Side-chain replacements in a nanobody against a Microbacteriaceae endonuclease domain-containing protein

The target is an endonuclease domain-containing protein from Microbacteriaceae.

Target sequence: MVRFRLRRLGIGVRCQVTIGGVGRVDFVIGDCLILEADGGTHDGDGRHRDRVRDATAMALGFVTLRFDTAQILHDWPLVEAAVLAALDRGLHLSV

Starting nanobody sequence: EVQLVESGGGLVQAGGFLRLSCELRGSTSDAYLTAWFRQAPGKEREFVAGMFSSGRSTEFVKGRFTISRDNAKSTVYLQMSSLKPEDTAIYFCARLDLDLVGGIVGVSVYWGRGTQVTVSS

Folding the sequences together gives this model.
């Protein structure tokens, strides 16, 4: 669904992308915009891994946009609007 | 805090015209989208149109709805033309502010109360 809708904008979307040092991310939009669905598991080791992962991704030039899974399933128009705003700002483009 | 004040809804005959207004009150980000959504009874909320901080716009009701803004009044307008009964819905103004901090895009979402648009045949 995400891939199909973003394709209408003429912007590349890759799914289930493995990024060295970061791991697997749900989507990469354009050059460097990561889109993640977050299932709400943030306690203990999850929070530590998220911080390390985000720092590594930032060091590699990525920008991360996160939504919880309920937003993706039940409020997709809002998620799409936020992605469109990020694209308008150019957050998916490398230097 | 950020507040959105909607106006311009009402009852109109099919083929008619309405202009919805969304006034933004409060501070804002430099990267944002001010958008109109609508929700008809028994249906999911859908995106109607948006005005980006860049001045670009996008509309999903092709050829009938036009979004515009007046920055001096901090107001975004939805001009609706050739209205049809299926356009009947509650129309919501929303503001999405983006903040980039440490490689993470934070999204703050603000909603108006909504304004009813009813199109009679």
């Amino acid at each position: 669904m995400v891939r199909f809708r973003l394709r209408r904008l003429g912007i590349g979307v890759r799914c289930q992308v493995t990024i060295g040092g970061v791991g697997r991310v749900d989507f990469v939009i354009g050059d460097c915009l990561i889109l993640e669905a977050d299932g709400g598991t943030h306690d203990g080791d999850g929070r530590h891994r998220d911080r390390v992962r985000d720092a590594t991704a930032m060091a590699l030039g990525f920008v991360t946009l996160r939504f919880d899974t309920a937003q993706i399933l039940h409020d997709w128009p809002l998620v799409e609007a936020a992605v469109l705003a990020a694209l308008d700002r150019g957050l998916h483009l490398s230097v | 805090e950020v507040q959105l004040v909607e106006s311009g809804g009402g009852l109109v005959q099919a083929g008619g015209f309405l202009r919805l207004s969304c006034e933004l009150r409060g501070s804002t980000s430099d990267a944002y989208l001010t958008a109109w959504f609508r929700q008809a009874p028994g249906k999911e909320r859908e995106f109607v149109a948006g005005m980006f901080s860049s001045g670009r716009s996008t509309e999903f009701v092709k050829g009938r709805f036009t979004i515009s803004r007046d920055n001096a009044k901090s107001t975004v307008y939805l001009q609706m033309s050739s209205l049809k009964p299926e356009d009947t819905a509650i129309y919501f103004c929303a503001r999405l502010d983006l903040d980039l901090v440490g490689g993470i895009v934070g999204v703050s979402v603000y909603w108006g109360r909504g304004t009813q648009v009813t199109v009679s045949s």

Every structure and binding outcome here comes from computation, not measurement.

The first step changes nanobody Phe52 to His and Ser54 to His, both in CDR2, and predicted binding is sharply reduced. In the parent sequence, Phe52 lies against Leu84, Ala85 and Asp88 on a target helix, while Ser54 hydrogen-bonds to that aspartate. The variant cannot be placed reliably on the target. A smaller, more polar ring at 52 may suit the helix poorly, but either replacement could be responsible.

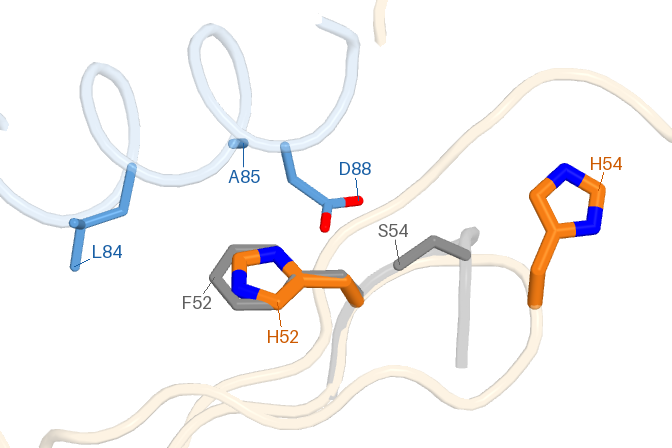
Phe52 to His and Ser54 to His overlaid on the parent pose, with old side chains gray, new ones orange, and target Leu84, Ala85 and Asp88 blue. Only one of the repeated predictions is pictured each time, with dashes for its possible hydrogen bonds; the discussion ignores those that don't recur across predictions.

Again from the starting sequence, Phe52 to Lys with Val105 to Ile gives a large predicted loss. Val105, in CDR3, makes a main-chain hydrogen bond with target Thr64 and nestles against Thr64, Leu65 and Leu91. No dependable model of the new complex emerges, so the cost could lie in the charge at 52, the added bulk at 105, or both.

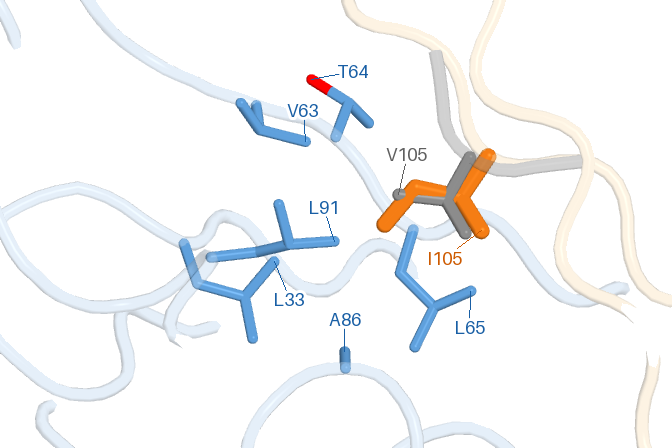
Val105 to Ile among target Val63, Thr64, Leu65 and Leu91.

Ala31 to Gly in CDR1, together with Arg56 to Ser in CDR2, is predicted to be advantageous. Ala31 rested on target Arg89 and Arg56 formed a salt bridge with target Asp88, whereas the smaller residues hardly reach those partners. Elsewhere, nanobody Leu33 gains contact with target Ala85, and framework Phe47 with target Pro77 and Glu80. Trimming may let the nanobody settle better along the helix, though neither replacement can be credited alone. Both enter the parent sequence.

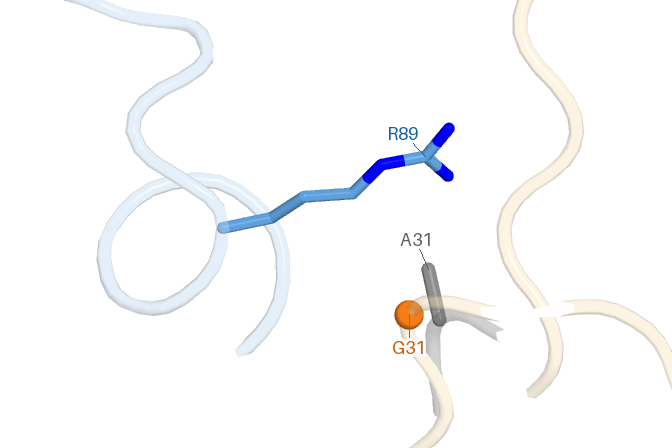
Ala31 to Gly beside target Arg89.

With Ser54 to Tyr, predicted affinity is lower. The serine's hydrogen bond to target Asp88 disappears, and the tyrosine only grazes that residue. Both side chains carry a hydroxyl, but tyrosine probably holds it too far from the backbone to meet the carboxylate. Ser54 stays.

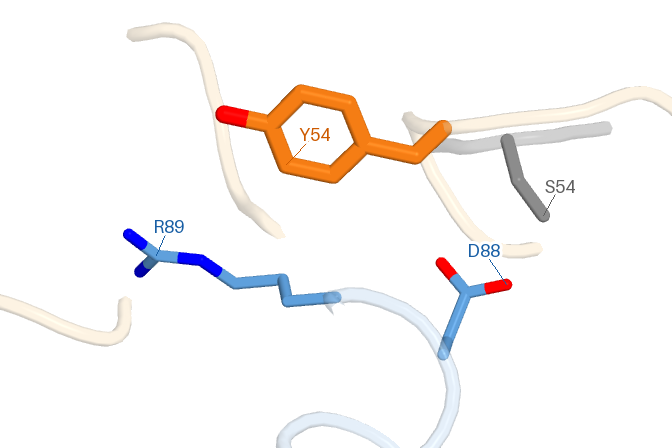
Ser54 to Tyr near target Asp88 and Arg89.

The next replacement, Tyr32 to Asp in CDR1, is predicted to boost binding. The tyrosine had no consistent partner on the target, while the aspartate forms a salt bridge with Arg89 at the end of the helix. Since nothing else is replaced, this charge pairing is the likely source of the gain. Asp32 joins Gly31 and Ser56 in the parent sequence.

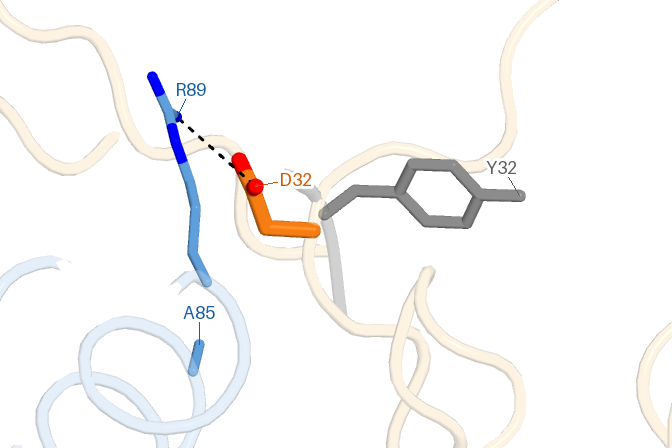
Tyr32 to Asp with target Ala85 and Arg89.

In CDR3, Gly102 to Gln and Ile104 to Leu leave predicted binding essentially unchanged. Position 102 only brushes target Met58 with either residue, and leucine at 104 leans on target Asp54 and Thr64 as isoleucine did. A peripheral replacement and an exchange of similar hydrophobic groups seem to alter little, and neither is kept.

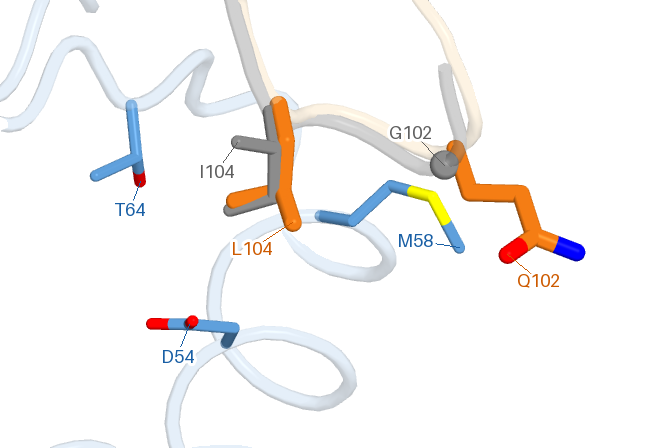
Gly102 to Gln and Ile104 to Leu near target Asp54, Met58 and Thr64.

Combining Asp32 to Gly with Phe52 to Ile is predicted to be very damaging. Glycine gives up the salt bridge to target Arg89, and isoleucine still reaches target Asp88 but no longer covers Leu84 or Ala85. The hydrogen bond from nanobody Ser54 to Asp88 also goes, as does a contact between framework Phe60 and target Leu9. Nanobody Leu98 gains packing against Arg89, apparently too little to compensate. Both replacements remove interactions, so their shares of the loss are uncertain.

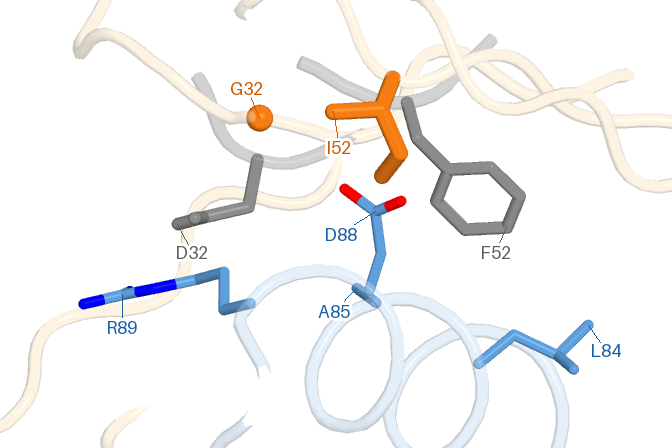
Asp32 to Gly and Phe52 to Ile with target Leu84, Ala85, Asp88 and Arg89.

At the same positions, Asp32 to Gln and Phe52 to Arg make predicted affinity far lower. The variant has no trustworthy bound arrangement, which leaves only chemical inference. Glutamine lacks the charge that complemented target Arg89, and arginine, although it could in principle pair with target Asp88, is probably a poor cover for nonpolar Leu84 and Ala85. The parent sequence stands.

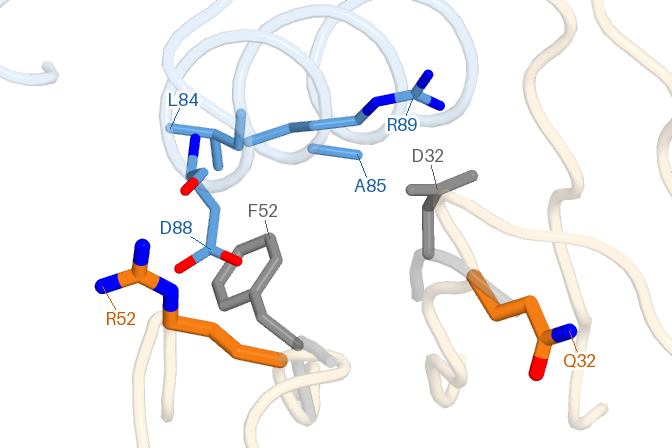
Asp32 to Gln and Phe52 to Arg overlaid on the parent pose, beside target Leu84, Ala85, Asp88 and Arg89.

Gly103 to Tyr, in CDR3, is predicted to diminish binding. The main-chain hydrogen bond to target Thr64 survives, and the ring adds packing against target Asp54, Ala55 and Met58, so the contacts do not explain the result. One possibility is that the loop prefers a backbone conformation that glycine adopts more easily. Gly103 is retained.

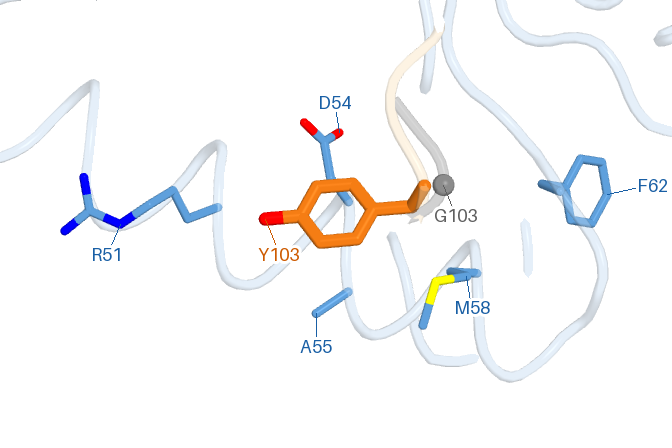
Gly103 to Tyr near target Asp54, Ala55 and Met58.

The step pairing Gly102 to Leu with Val105 to His brings a large predicted loss. Position 102 remains at the fringe of target Met58. Val105 sat among target Val63, Thr64, Leu65 and Leu91 and bonded to the Thr64 backbone, but histidine surrenders all of this for a glancing contact with target Arg66. The disturbance spreads: nanobody Leu33 and Leu96 leave target Ala85 and Ala82, respectively, and Leu98 loses its backbone hydrogen bond to target Arg89, although Leu98 and Leu100 find new packing. The polar ring at 105 is the likelier cause, but it is not tested alone.

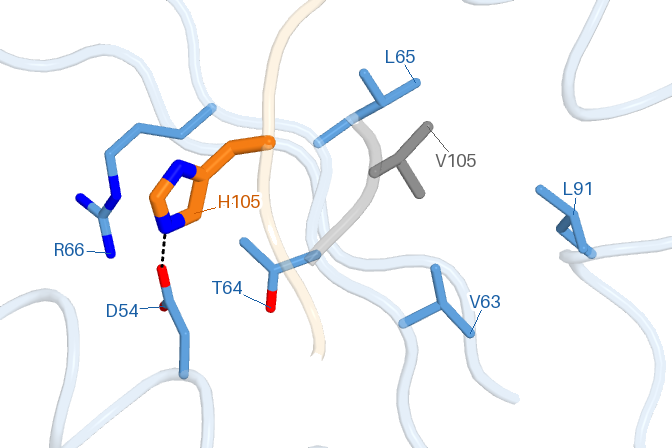
Val105 to His with target Val63, Thr64, Leu65, Arg66 and Leu91.

When the only replacement is Leu98 to Gln in CDR3, predicted binding is reduced. Glutamine preserves the leucine's contacts with target Ala85 and Ala86 and the backbone hydrogen bond to Arg89, and adds hydrogen bonds to the target main chain at Ala82 and Ala86. However, nanobody Val105 loses touch with target Leu91, and Val107 with target Ala82. The new bonds may not repay the cost of burying an amide and loosening the nearby hydrophobic packing, and Leu98 stays.

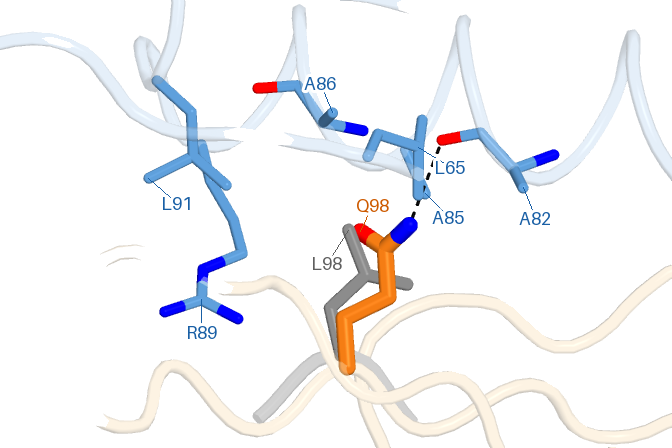
Leu98 to Gln among target Ala82, Ala85, Ala86, Arg89 and Leu91.

Asp32 to Tyr with Phe52 to Tyr is predicted to diminish binding greatly, and the model finds no convincing way to seat the variant. Restoring Tyr32 removes the charged partner of target Arg89, yet the earlier parent sequence with Tyr32 did form a defined complex. This variant differs from that one only by the hydroxyl at 52, which suggests that even a small polar addition fits poorly where the ring meets the helix.

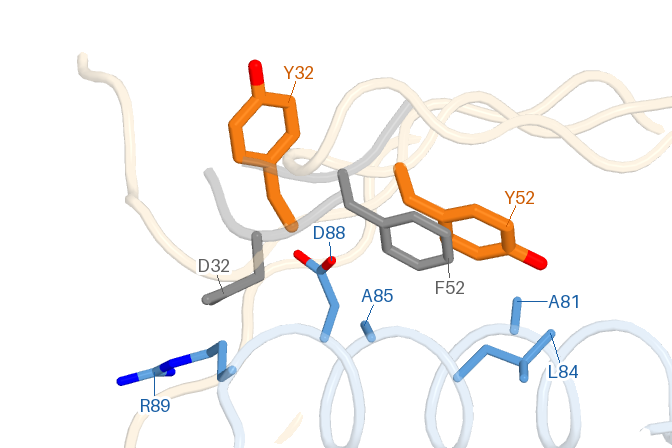
Asp32 to Tyr and Phe52 to Tyr beside target Leu84, Ala85, Asp88 and Arg89.

Leu96 to Tyr, in CDR3, is predicted to be tolerated, with no clear gain. The leucine touched target Leu78, Ala81 and Ala82; tyrosine keeps the alanine contacts and hydrogen-bonds to the Leu78 backbone. Meanwhile nanobody Trp111 takes over from Val109 in packing against Leu78. These exchanges appear to balance, and the parent sequence keeps its leucine.

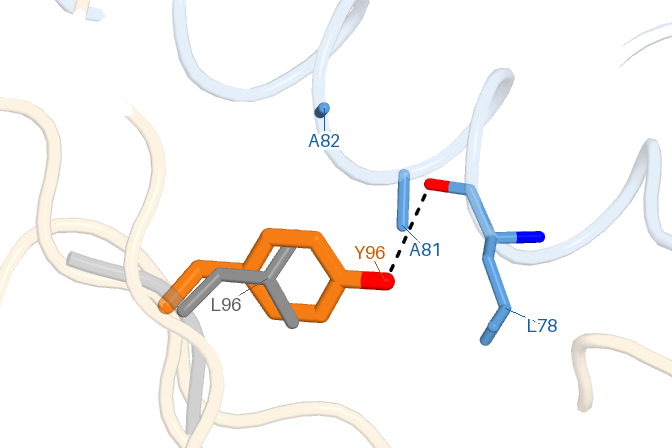
Leu96 to Tyr against target Leu78, Ala81 and Ala82.

For Leu98 to Val combined with Gly103 to Tyr, predicted affinity is much lower. Valine holds on to target Ala85 and the backbone bond to Arg89 but falls short of Ala86. Tyr103 lies against target Asp54 and Met58 with its Thr64 bond intact, while framework Phe47 loses target Pro77 and Glu80. Because Tyr103 alone cost less, shortening the side chain at 98 probably adds to the damage.

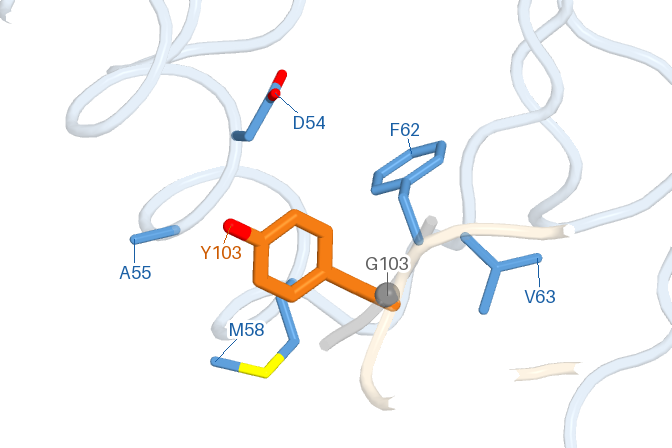
Gly103 to Tyr with target Asp54, Met58, Phe62 and Val63.

Leu98 to Tyr on its own is predicted to be severely damaging. Leucine fitted against target Ala85 and Ala86, and the variant's position is too uncertain for its contacts to be read. The ring may simply be too big for this space. Taken with glutamine and valine, it points to a site that favors both the size and the nonpolar character of leucine.

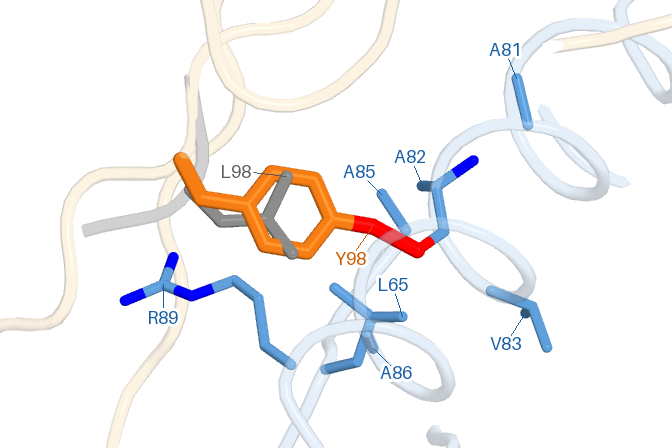
Leu98 to Tyr near target Leu65, Ala82, Ala85 and Ala86.

Val107 to Leu, also in CDR3, leaves predicted binding about the same. The longer side chain maintains contact with target Ala82 and extends to target Phe67. There seems to be room for it but no evident benefit, and it is not carried forward.

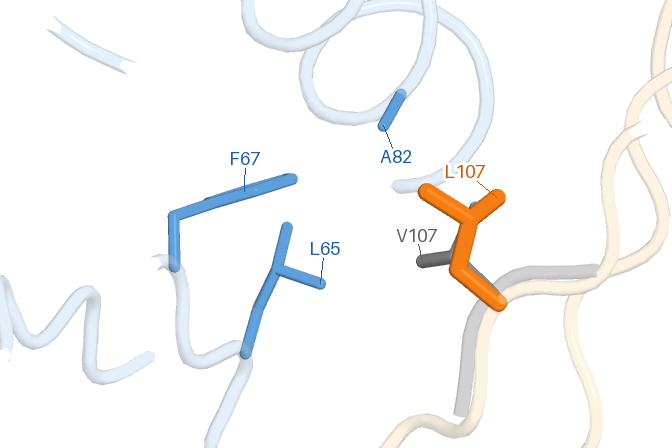
Val107 to Leu beside target Leu65, Phe67 and Ala82.

The best design overall carries Ala31 to Gly, Tyr32 to Asp and Arg56 to Ser. Its predicted binding is greatly improved over the start, and its interface is modelled with moderate confidence.

Final nanobody sequence: EVQLVESGGGLVQAGGFLRLSCELRGSTSDGDLTAWFRQAPGKEREFVAGMFSSGSSTEFVKGRFTISRDNAKSTVYLQMSSLKPEDTAIYFCARLDLDLVGGIVGVSVYWGRGTQVTVSS

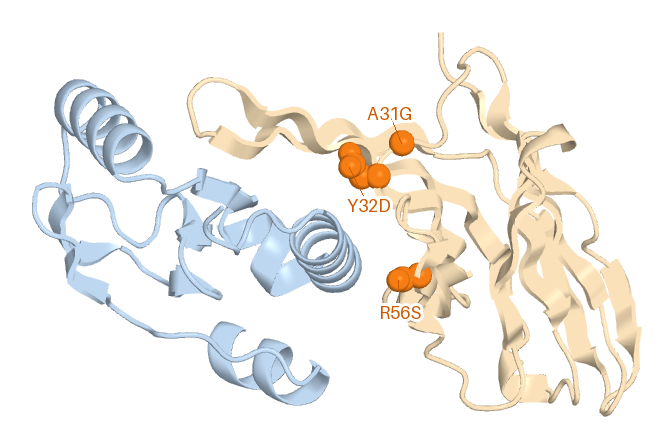
The final complex, with the target pale blue, the nanobody pale orange and the side chains that differ from the start as orange spheres.

The predictions favor a binder that covers the target helix from Pro77 to Arg89 with closely fitting hydrophobic side chains. The clearest preferences are phenylalanine at nanobody position 52, over target Leu84 and Ala85, and leucine at 98, over target Ala85 and Ala86. Nanobody Leu33, Phe37, Phe47, Leu96, Val107 and Val109 extend this surface, with some latitude for tyrosine at 96 and leucine at 107.

At the charged end of the helix, the models prefer short polar partners: aspartate at 32 for target Arg89 and serine at 54 for target Asp88. Small residues at 31 and 56 are favored as a pair, even at the price of a salt bridge. Near the other end, framework Arg45 pairs with target Asp75, though no step tests this. Along the target strand from Val63 to Leu65, the favored CDR3 bonds to the Thr64 backbone through glycine at 103 and valine at 105, with isoleucine or leucine between them.

The predictions argue against polar or charged residues at 52, losing the negative charge at 32, a bulky ring at 54 or 103, a different size or polarity at 98, and probably a polar ring at 105. Extra contacts alone do not raise predicted affinity here, and keeping the existing hydrophobic fit appears to matter more.